# Mutating a minibinder against a Pseudomonas response regulator

The target was a response regulator from Pseudomonas.

Target sequence, possibly a single domain of the protein: MRSLRVLVLEDIPYQLIAMHQVLNACGVFDVLTAQSFNAACLSLEKRHGADVAICEVTMAGLDMGELIRHLAATGLARALILYSNGSQSVEPLAALARQHRLPLLGVLYTPVSAVAVHGLLQDYQRRMDVQALLPLPDVHEISSCDGVWSLPLRP

Starting binder sequence: NREELLMLIQYFLYLMEQYAKNPNDSTLDNIEVVLKMILKYIDDPEIEEAFVEFEDKVEKKASSGEIVEIIKSLYKLLVSKYKSMQ

The two are predicted to dock like this:
């Protein structure tokens, strides 16, 4: 988990602190925190983006759909993890992330464990290792019958 | 709520220890966030003055050692003010 930057969007202090401690247990020490959509965007802009955003889906006053569209359009987070208490289906948000090509690593449910978080972050790292082997990220469309590699398309 | 304030001060200590071990910009940003949250519970001119000094040192890119000393002073001040509350 070297050099990973993770944003945590959570407005309940207990849950924010717990998630930060879990991330540190996973070897992630570059952690940004925010308690609102606007604060998250300002923090991400100030630090020129993050690898992963972990977002609490039930925050009052938060339009998670708008956040997903914004992150996809700006590239301020390269991947998404949804964090939920299970009170509502996350599938509409997962579908929205897919529609806008913002990679969704998975869904975490309370109480979240370091094992669950670590597994999702390993998935992110594997995706980045594949992209590092493909040094042409700006190619509009390259699909070859010879290759198993695909280049990312811009959203 | 005094229980939430205690949790925030404990989190400030956690961030302070992280910064001392591994100085980085994200931890500084988190310390600022936590101080802003704490200021909602404590309206104290001494804490506000210390927060302004912290922000100034960060903006001027003071050494990590100077920043650690300001953070330690802030922590001591926060604990003192917390204990004086009923």
């Amino acid at each position: 988990m070297r050099s990973l930057r993770v944003l945590v969007l959570e407005d309940i202090p207990y849950q924010l602190i717990a998630m930060h401690q879990v991330l540190n247990a996973c070897g992630v020490f570059d952690v940004l925190t925010a308690q609102s959509f606007n604060a998250a965007c300002l923090s991400l802009e100030k630090r020129h983006g993050a690898d992963v955003a972990i977002c609490e889906v039930t925050m009052a006053g938060l339009d998670m759909g708008e956040l997903i569209r914004h992150l996809a359009a700006t590239g301020l987070a390269r991947a998404l993890i949804l964090y939920s208490n299970g009170s509502q289906s996350v599938e509409p948000l997962a579908a929205l992330a897919r529609q806008h090509r913002l990679p969704l690593l998975g869904v975490l449910y309370t109480p979240v464990s370091a094992v669950a978080v670590h597994g999702l972050l390993q998935d992110y790292q594997r995706r980045m290792d594949v992209q590092a082997l493909l040094p042409l990220p700006d190619v509009h469309e390259i699909s070859s019958c010879d290759g198993v590699w695909s280049l990312p398309l811009r959203p | 709520n005094r229980e939430e304030l205690l949790m925030l001060i404990q989190y400030f200590l956690y961030l302070m220890e992280q910064y001392a071990k591994n100085p980085n910009d994200s931890t500084l940003d988190n310390i600022e966030v936590v101080l802003k949250m704490i200021l909602k519970y404590i309206d104290d001119p001494e804490i506000e003055e210390a927060f302004v000094e912290f922000e100034d040192k960060v903006e001027k890119k003071a050494s990590s050692g100077e920043i650690v000393e300001i953070i330690k002073s802030l922590y001591k001040l926060l604990v003192s003010k917390y204990k004086s509350m009923q």

All structures and changes in binding described here were computed by a model, not measured.

## M37L

M37L, in the binder's second helix, was predicted to diminish binding and was not kept. Met37 had rested against the target's Gln35, whereas leucine only grazed it. Both side chains are nonpolar, but leucine is shorter and branched, so the loss probably came down to reach and shape.

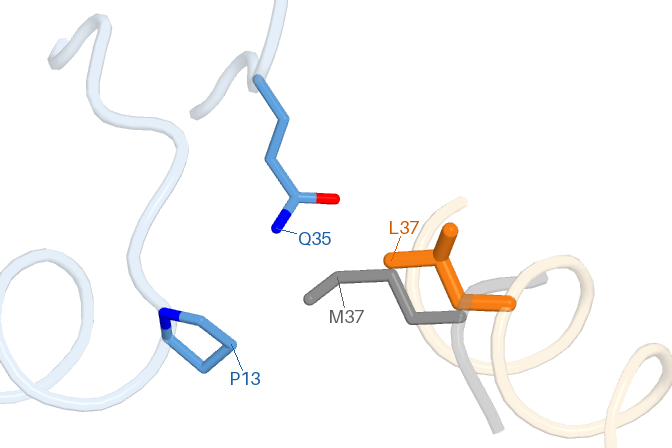
M37L near target Pro13 and Gln35, with the old side chain in gray, the new one in orange and target residues in blue. Throughout, dashed lines are the polar contacts of just the one model drawn; the discussion ignores those that don't recur across predictions.

## E4K

The first-helix charge reversal E4K gave a poorer predicted binder, and Glu4 stayed. Glutamate had just brushed the target's Pro13, while lysine found no lasting partner. The binder also shifted, and its Asn30 stopped packing against the target's Thr33. Even a mutation at the edge of an interface can disturb contacts elsewhere.

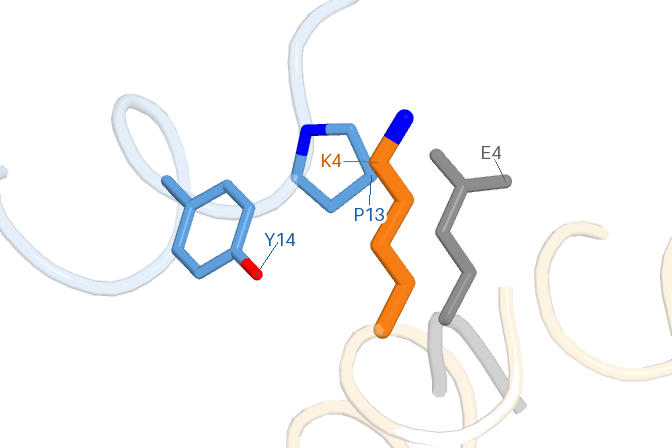
E4K with target Pro13 and Tyr14.

## E32Q

E32Q, in the second helix, was expected to reduce affinity and was dropped. Glu32 had made marginal contact with the target's Lys46, which glutamine did not maintain. The two side chains are similar in size, so the likely cost was the negative charge, which can attract a lysine without a close salt bridge.

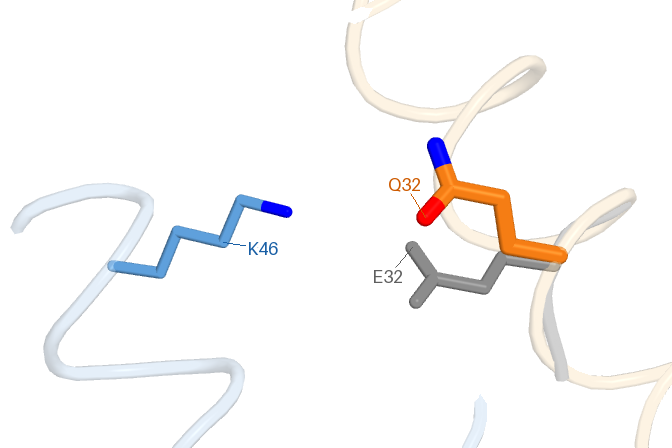
E32Q with target Lys46.

## Q18I

With Q18I in its first helix, the design was less likely to bind, by the model, so Gln18 remained. Glutamine had formed a hydrogen bond with the target's Asn24. Isoleucine, whose side chain cannot do so, lay against the target's His20 instead. The new packing apparently did not repay the lost polar interaction.

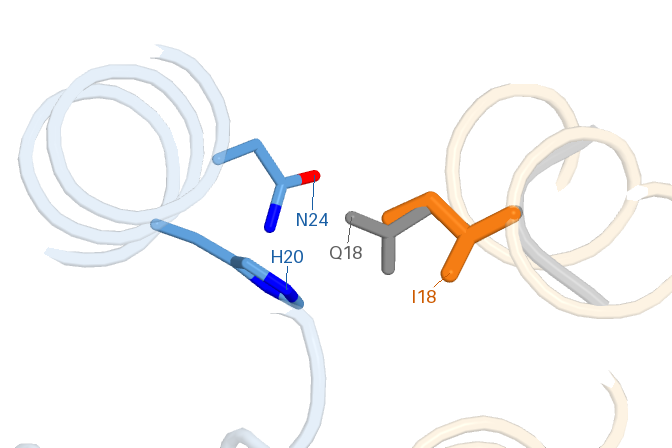
Q18I with target His20 and Asn24, the old binder superimposed on the new pose.

## Y11T

Y11T was predicted to be very harmful and was discarded. From the first helix, Tyr11 had packed against the target's Ile17 and His20 and hydrogen-bonded to that histidine. With threonine, the model could not place the binder reliably. Threonine retains a hydroxyl group, but presumably could replace neither the ring's broad surface nor its reach.

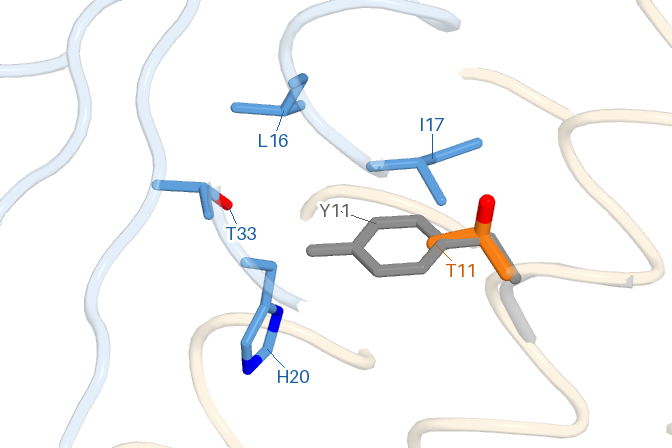
Y11T superimposed on the parent's pose, with target Leu16, Ile17, His20 and Thr33.

## M7G

The M7G mutant was a far poorer predicted binder and was set aside. Met7, in the first helix, had lain against the target's Tyr14, and without it no convincing binding arrangement emerged. Glycine has no side chain to cover an aromatic ring and also tends to destabilize helices. Either effect could have contributed.

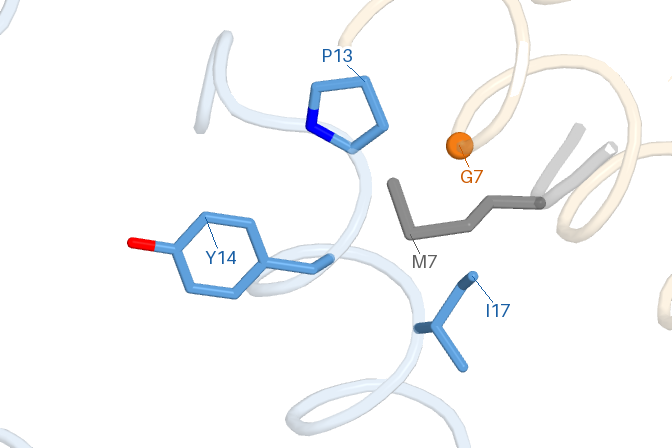
M7G with target Pro13, Tyr14 and Ile17.

## E4I

E4I was predicted to boost binding and entered the parent sequence. Where glutamate had only skimmed the target's Pro13, isoleucine packed against it, and the binder's Met37 gained contact with the target's Leu16. Proline's ring is nonpolar and plausibly suited a hydrocarbon neighbour. Since lysine had fared worse here, simply removing the negative charge did not seem sufficient.

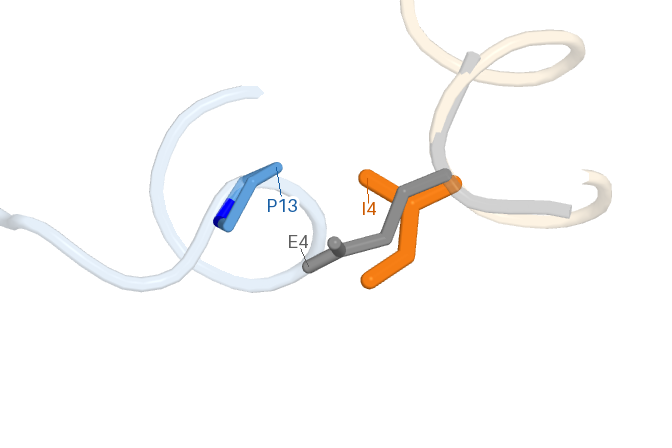
E4I with target Pro13.

## K40S

Affinity was expected to fall sharply with K40S, so the second helix kept Lys40. Lysine had made only glancing contact with the target's Gln35, and serine made no consistent contact with the target. So small a difference in contacts did not explain so large a penalty.

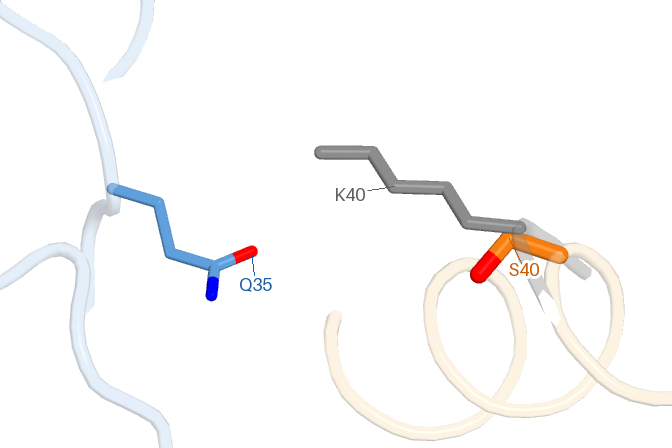
K40S with target Gln35.

## I4L

I4L was predicted to be harmless but offered no clear gain, and the parent sequence kept Ile4. Leucine sat against the target's Pro13 as isoleucine had, while contact with the target's Leu16 passed from the binder's Met37 to its Tyr11. Either nonpolar isomer seemed adequate beside the proline.

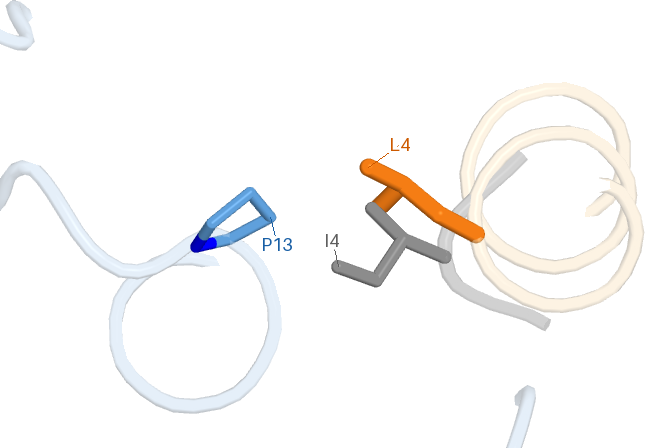
I4L with target Pro13.

## M37T

By the model, M37T made the design much less likely to bind, and it was rejected. In this parent, Met37 spanned the target's Pro13, Leu16 and Gln35, whereas the mutant could not be positioned with any certainty. Threonine is shorter and more polar than the leucine tried earlier, and probably could not cover this patch.

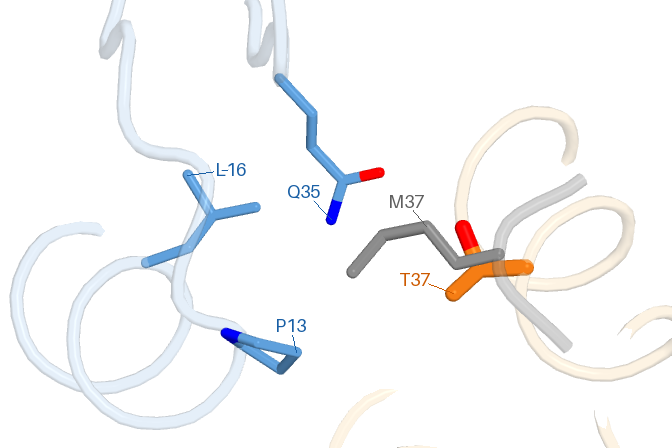
M37T with target Pro13, Leu16 and Gln35.

## D25E

D25E, in the second helix, left predicted binding about the same and was not adopted. Like aspartate, glutamate lay against the target's Arg47 and formed a salt bridge with it. Charge appeared to matter more than exact length, perhaps because a flexible arginine can accommodate an extra methylene group in its partner.

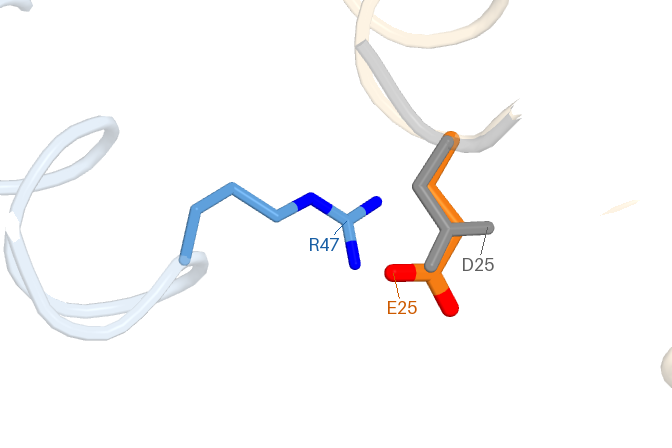
D25E with target Arg47.

## M7A

M7A was predicted to diminish binding greatly, so Met7 stayed. Methionine had reached both Tyr14 and Ile17 of the target in this parent, while alanine touched only Tyr14. Alanine favors helices, so the poor showing of both alanine and glycine pointed to lost nonpolar bulk more than to a loosened backbone.

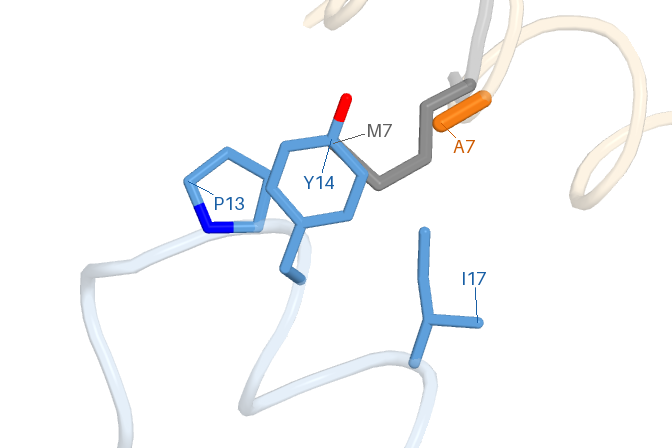
M7A with target Pro13, Tyr14 and Ile17.

## D29Y

The second-helix mutation D29Y was expected to reduce affinity severely and was not retained. Asp29 had formed salt bridges with the target's Lys46 and Arg47, and with tyrosine the model found no dependable fit. A neutral ring cannot balance those positive charges, and its bulk may also have crowded the site.

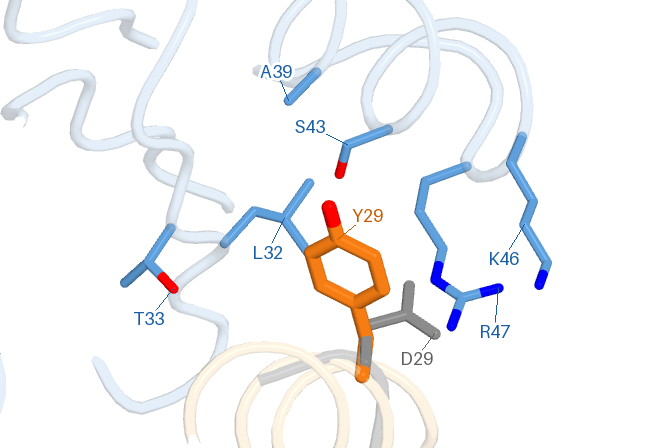
D29Y with target Leu32, Thr33, Ala39, Ser43, Lys46 and Arg47.

## I4L and L28A

Together, I4L and L28A were predicted to be helpful, and both joined the parent sequence. Leu4 maintained the packing on the target's Pro13. The binder's Met7 now reached that proline too, and its Tyr11 reached the target's Leu16. Position 28, in the second helix, had no persistent contact with the target as either leucine or alanine.

I4L alone had made little difference to the same parent, which suggested that L28A was responsible, by itself or in concert with Leu4. Direct contacts did not explain how, though a smaller side chain might have let the binder's helices settle differently.

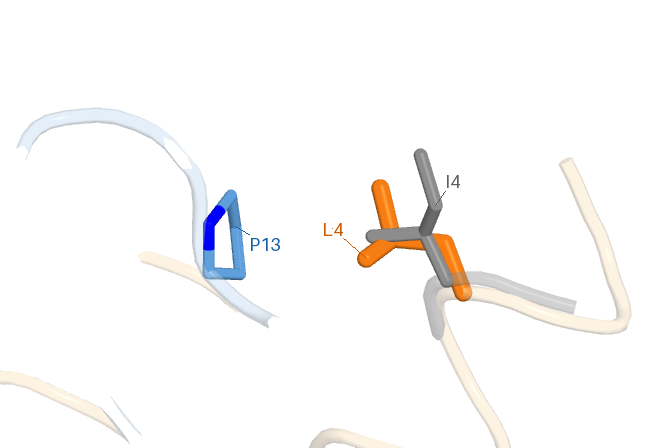
I4L in the double mutant, with target Pro13.

## Q18L and N30I

Combining Q18L with N30I produced a poorer predicted binder, and neither was carried forward. Leu18 lay against the target's Asn24 and Phe29 but lost glutamine's hydrogen bond to Asn24. In the second helix, Asn30 had hydrogen-bonded to the target's backbone at Val31 and Thr33, and to the Thr33 side chain. Ile30 merely packed against Thr33.

Both mutations traded hydrogen bonds for nonpolar contact, possibly leaving polar groups on the target without partners. That reading agreed with Q18I, but the penalty could not be divided between the two positions.

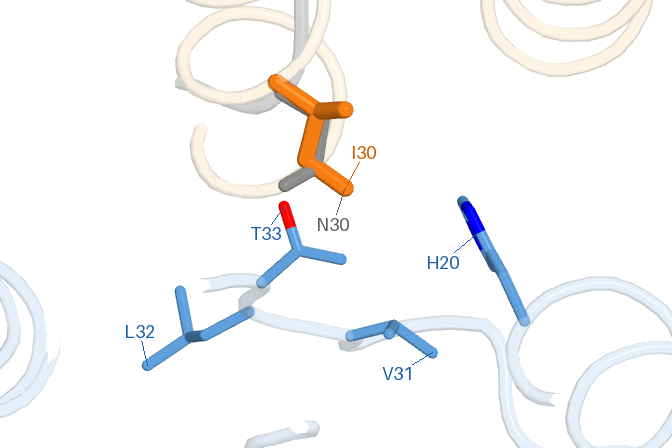
N30I in the double mutant, with target His20, Val31, Leu32 and Thr33.

## N24L

N24L, in a binder loop, was expected to enhance affinity and became part of the parent sequence. The binder's Asn24 had no regular partner on the target, whereas leucine settled against the target's Phe29 and Asp30. Nearby, the binder's Ser26 gained packing on the target's Leu32, as did its Asn30 on the target's Thr33. Unlike the amide replacements at positions 18 and 30, this one added nonpolar contact without sacrificing a hydrogen bond to the target, which may explain the difference.

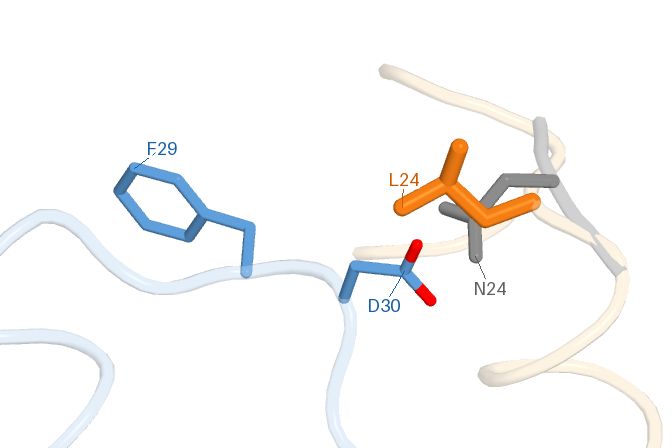
N24L with target Phe29 and Asp30.

## I31V

The I31V mutant was about as likely to bind as its parent, by the model, and Ile31 was retained. Neither side chain at this second-helix position engaged the target consistently. Trimming a single carbon outside the contact surface appeared to be tolerated.

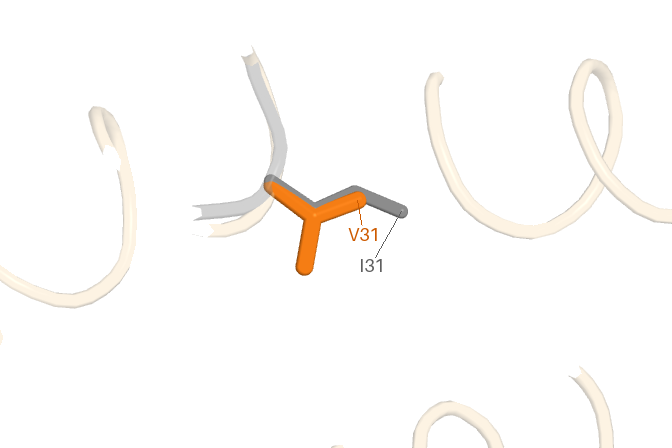
I31V, with no target residue near enough to be drawn.

## M37F

M37F was predicted to be harmful, leaving the parent sequence unchanged. Phenylalanine touched the target's Pro13 and Gln35 just as methionine had, so the contact partners alone did not explain the result. Taken with leucine and threonine, it suggested that a slender, flexible chain fitted here better than a branched chain or a rigid ring.

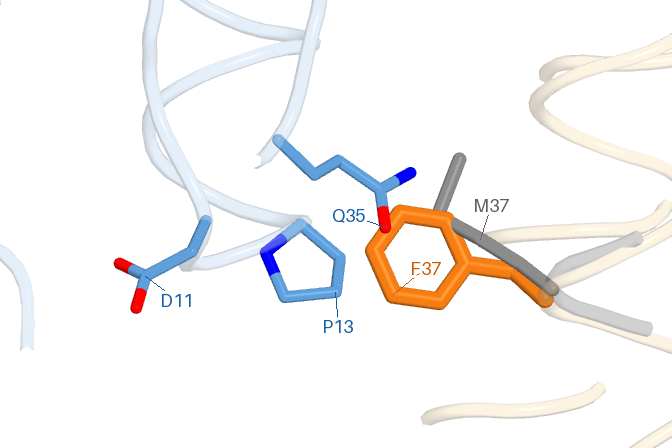
M37F with target Asp11, Pro13 and Gln35.

## The final design: E4L, N24L and L28A

The best design overall carried E4L (reached by way of isoleucine), N24L and L28A. It was a far better predicted binder than the starting sequence, and its interface was modelled with confidence.

Final binder sequence: NRELLLMLIQYFLYLMEQYAKNPLDSTADNIEVVLKMILKYIDDPEIEEAFVEFEDKVEKKASSGEIVEIIKSLYKLLVSKYKSMQ

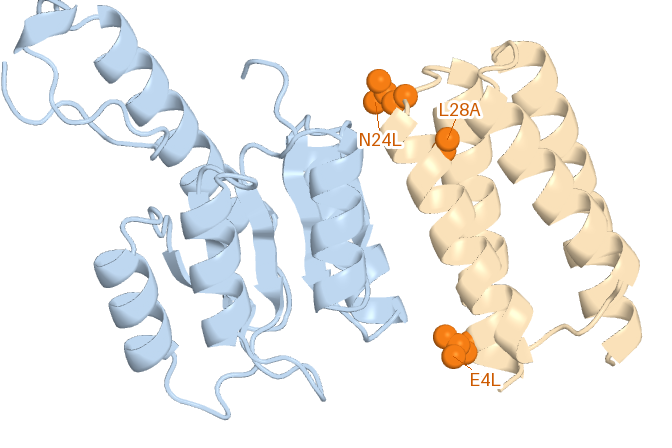
The whole final complex, with the target in pale blue, the binder in pale orange and side chains that differ from the start as orange spheres.

## What this target wants from a binder

Along the binder's first helix, the predictions favored substantial nonpolar side chains: leucine or isoleucine at position 4 against the target's Pro13, and methionine at 7 against its Tyr14 and Ile17. Tyrosine at 11 covered the target's Leu16, Ile17 and His20 while hydrogen-bonding to the histidine. Elsewhere, the model preferred leucine at loop position 24 beside the target's Phe29 and Asp30, and methionine at 37 across its Pro13 and Gln35.

The rest of the favored interface was largely polar. The binder's Tyr14 and Gln18 hydrogen-bonded to the target's Asn24, its Ser26 to the target's Asp30, and its Asn30 to the target strand at Val31 and Thr33. Of these binder residues, only Gln18 was mutated on its own. Acidic side chains met the target's positive patch, with aspartate or glutamate at 25 pairing with Arg47, and aspartate at 29 with both Lys46 and Arg47.

The predictions argued against shrinking the binder's Met7 or Tyr11, putting branched or aromatic residues at 37, and trading hydrogen-bonding amides for hydrocarbons. They also disfavored lysine at 4 and the neutral replacements tried for the binder's Asp29, Glu32 and Lys40, even though the last two hardly met the target. Added nonpolar contact was favored where the original residue had been doing little at the interface and a nonpolar target ring lay within reach.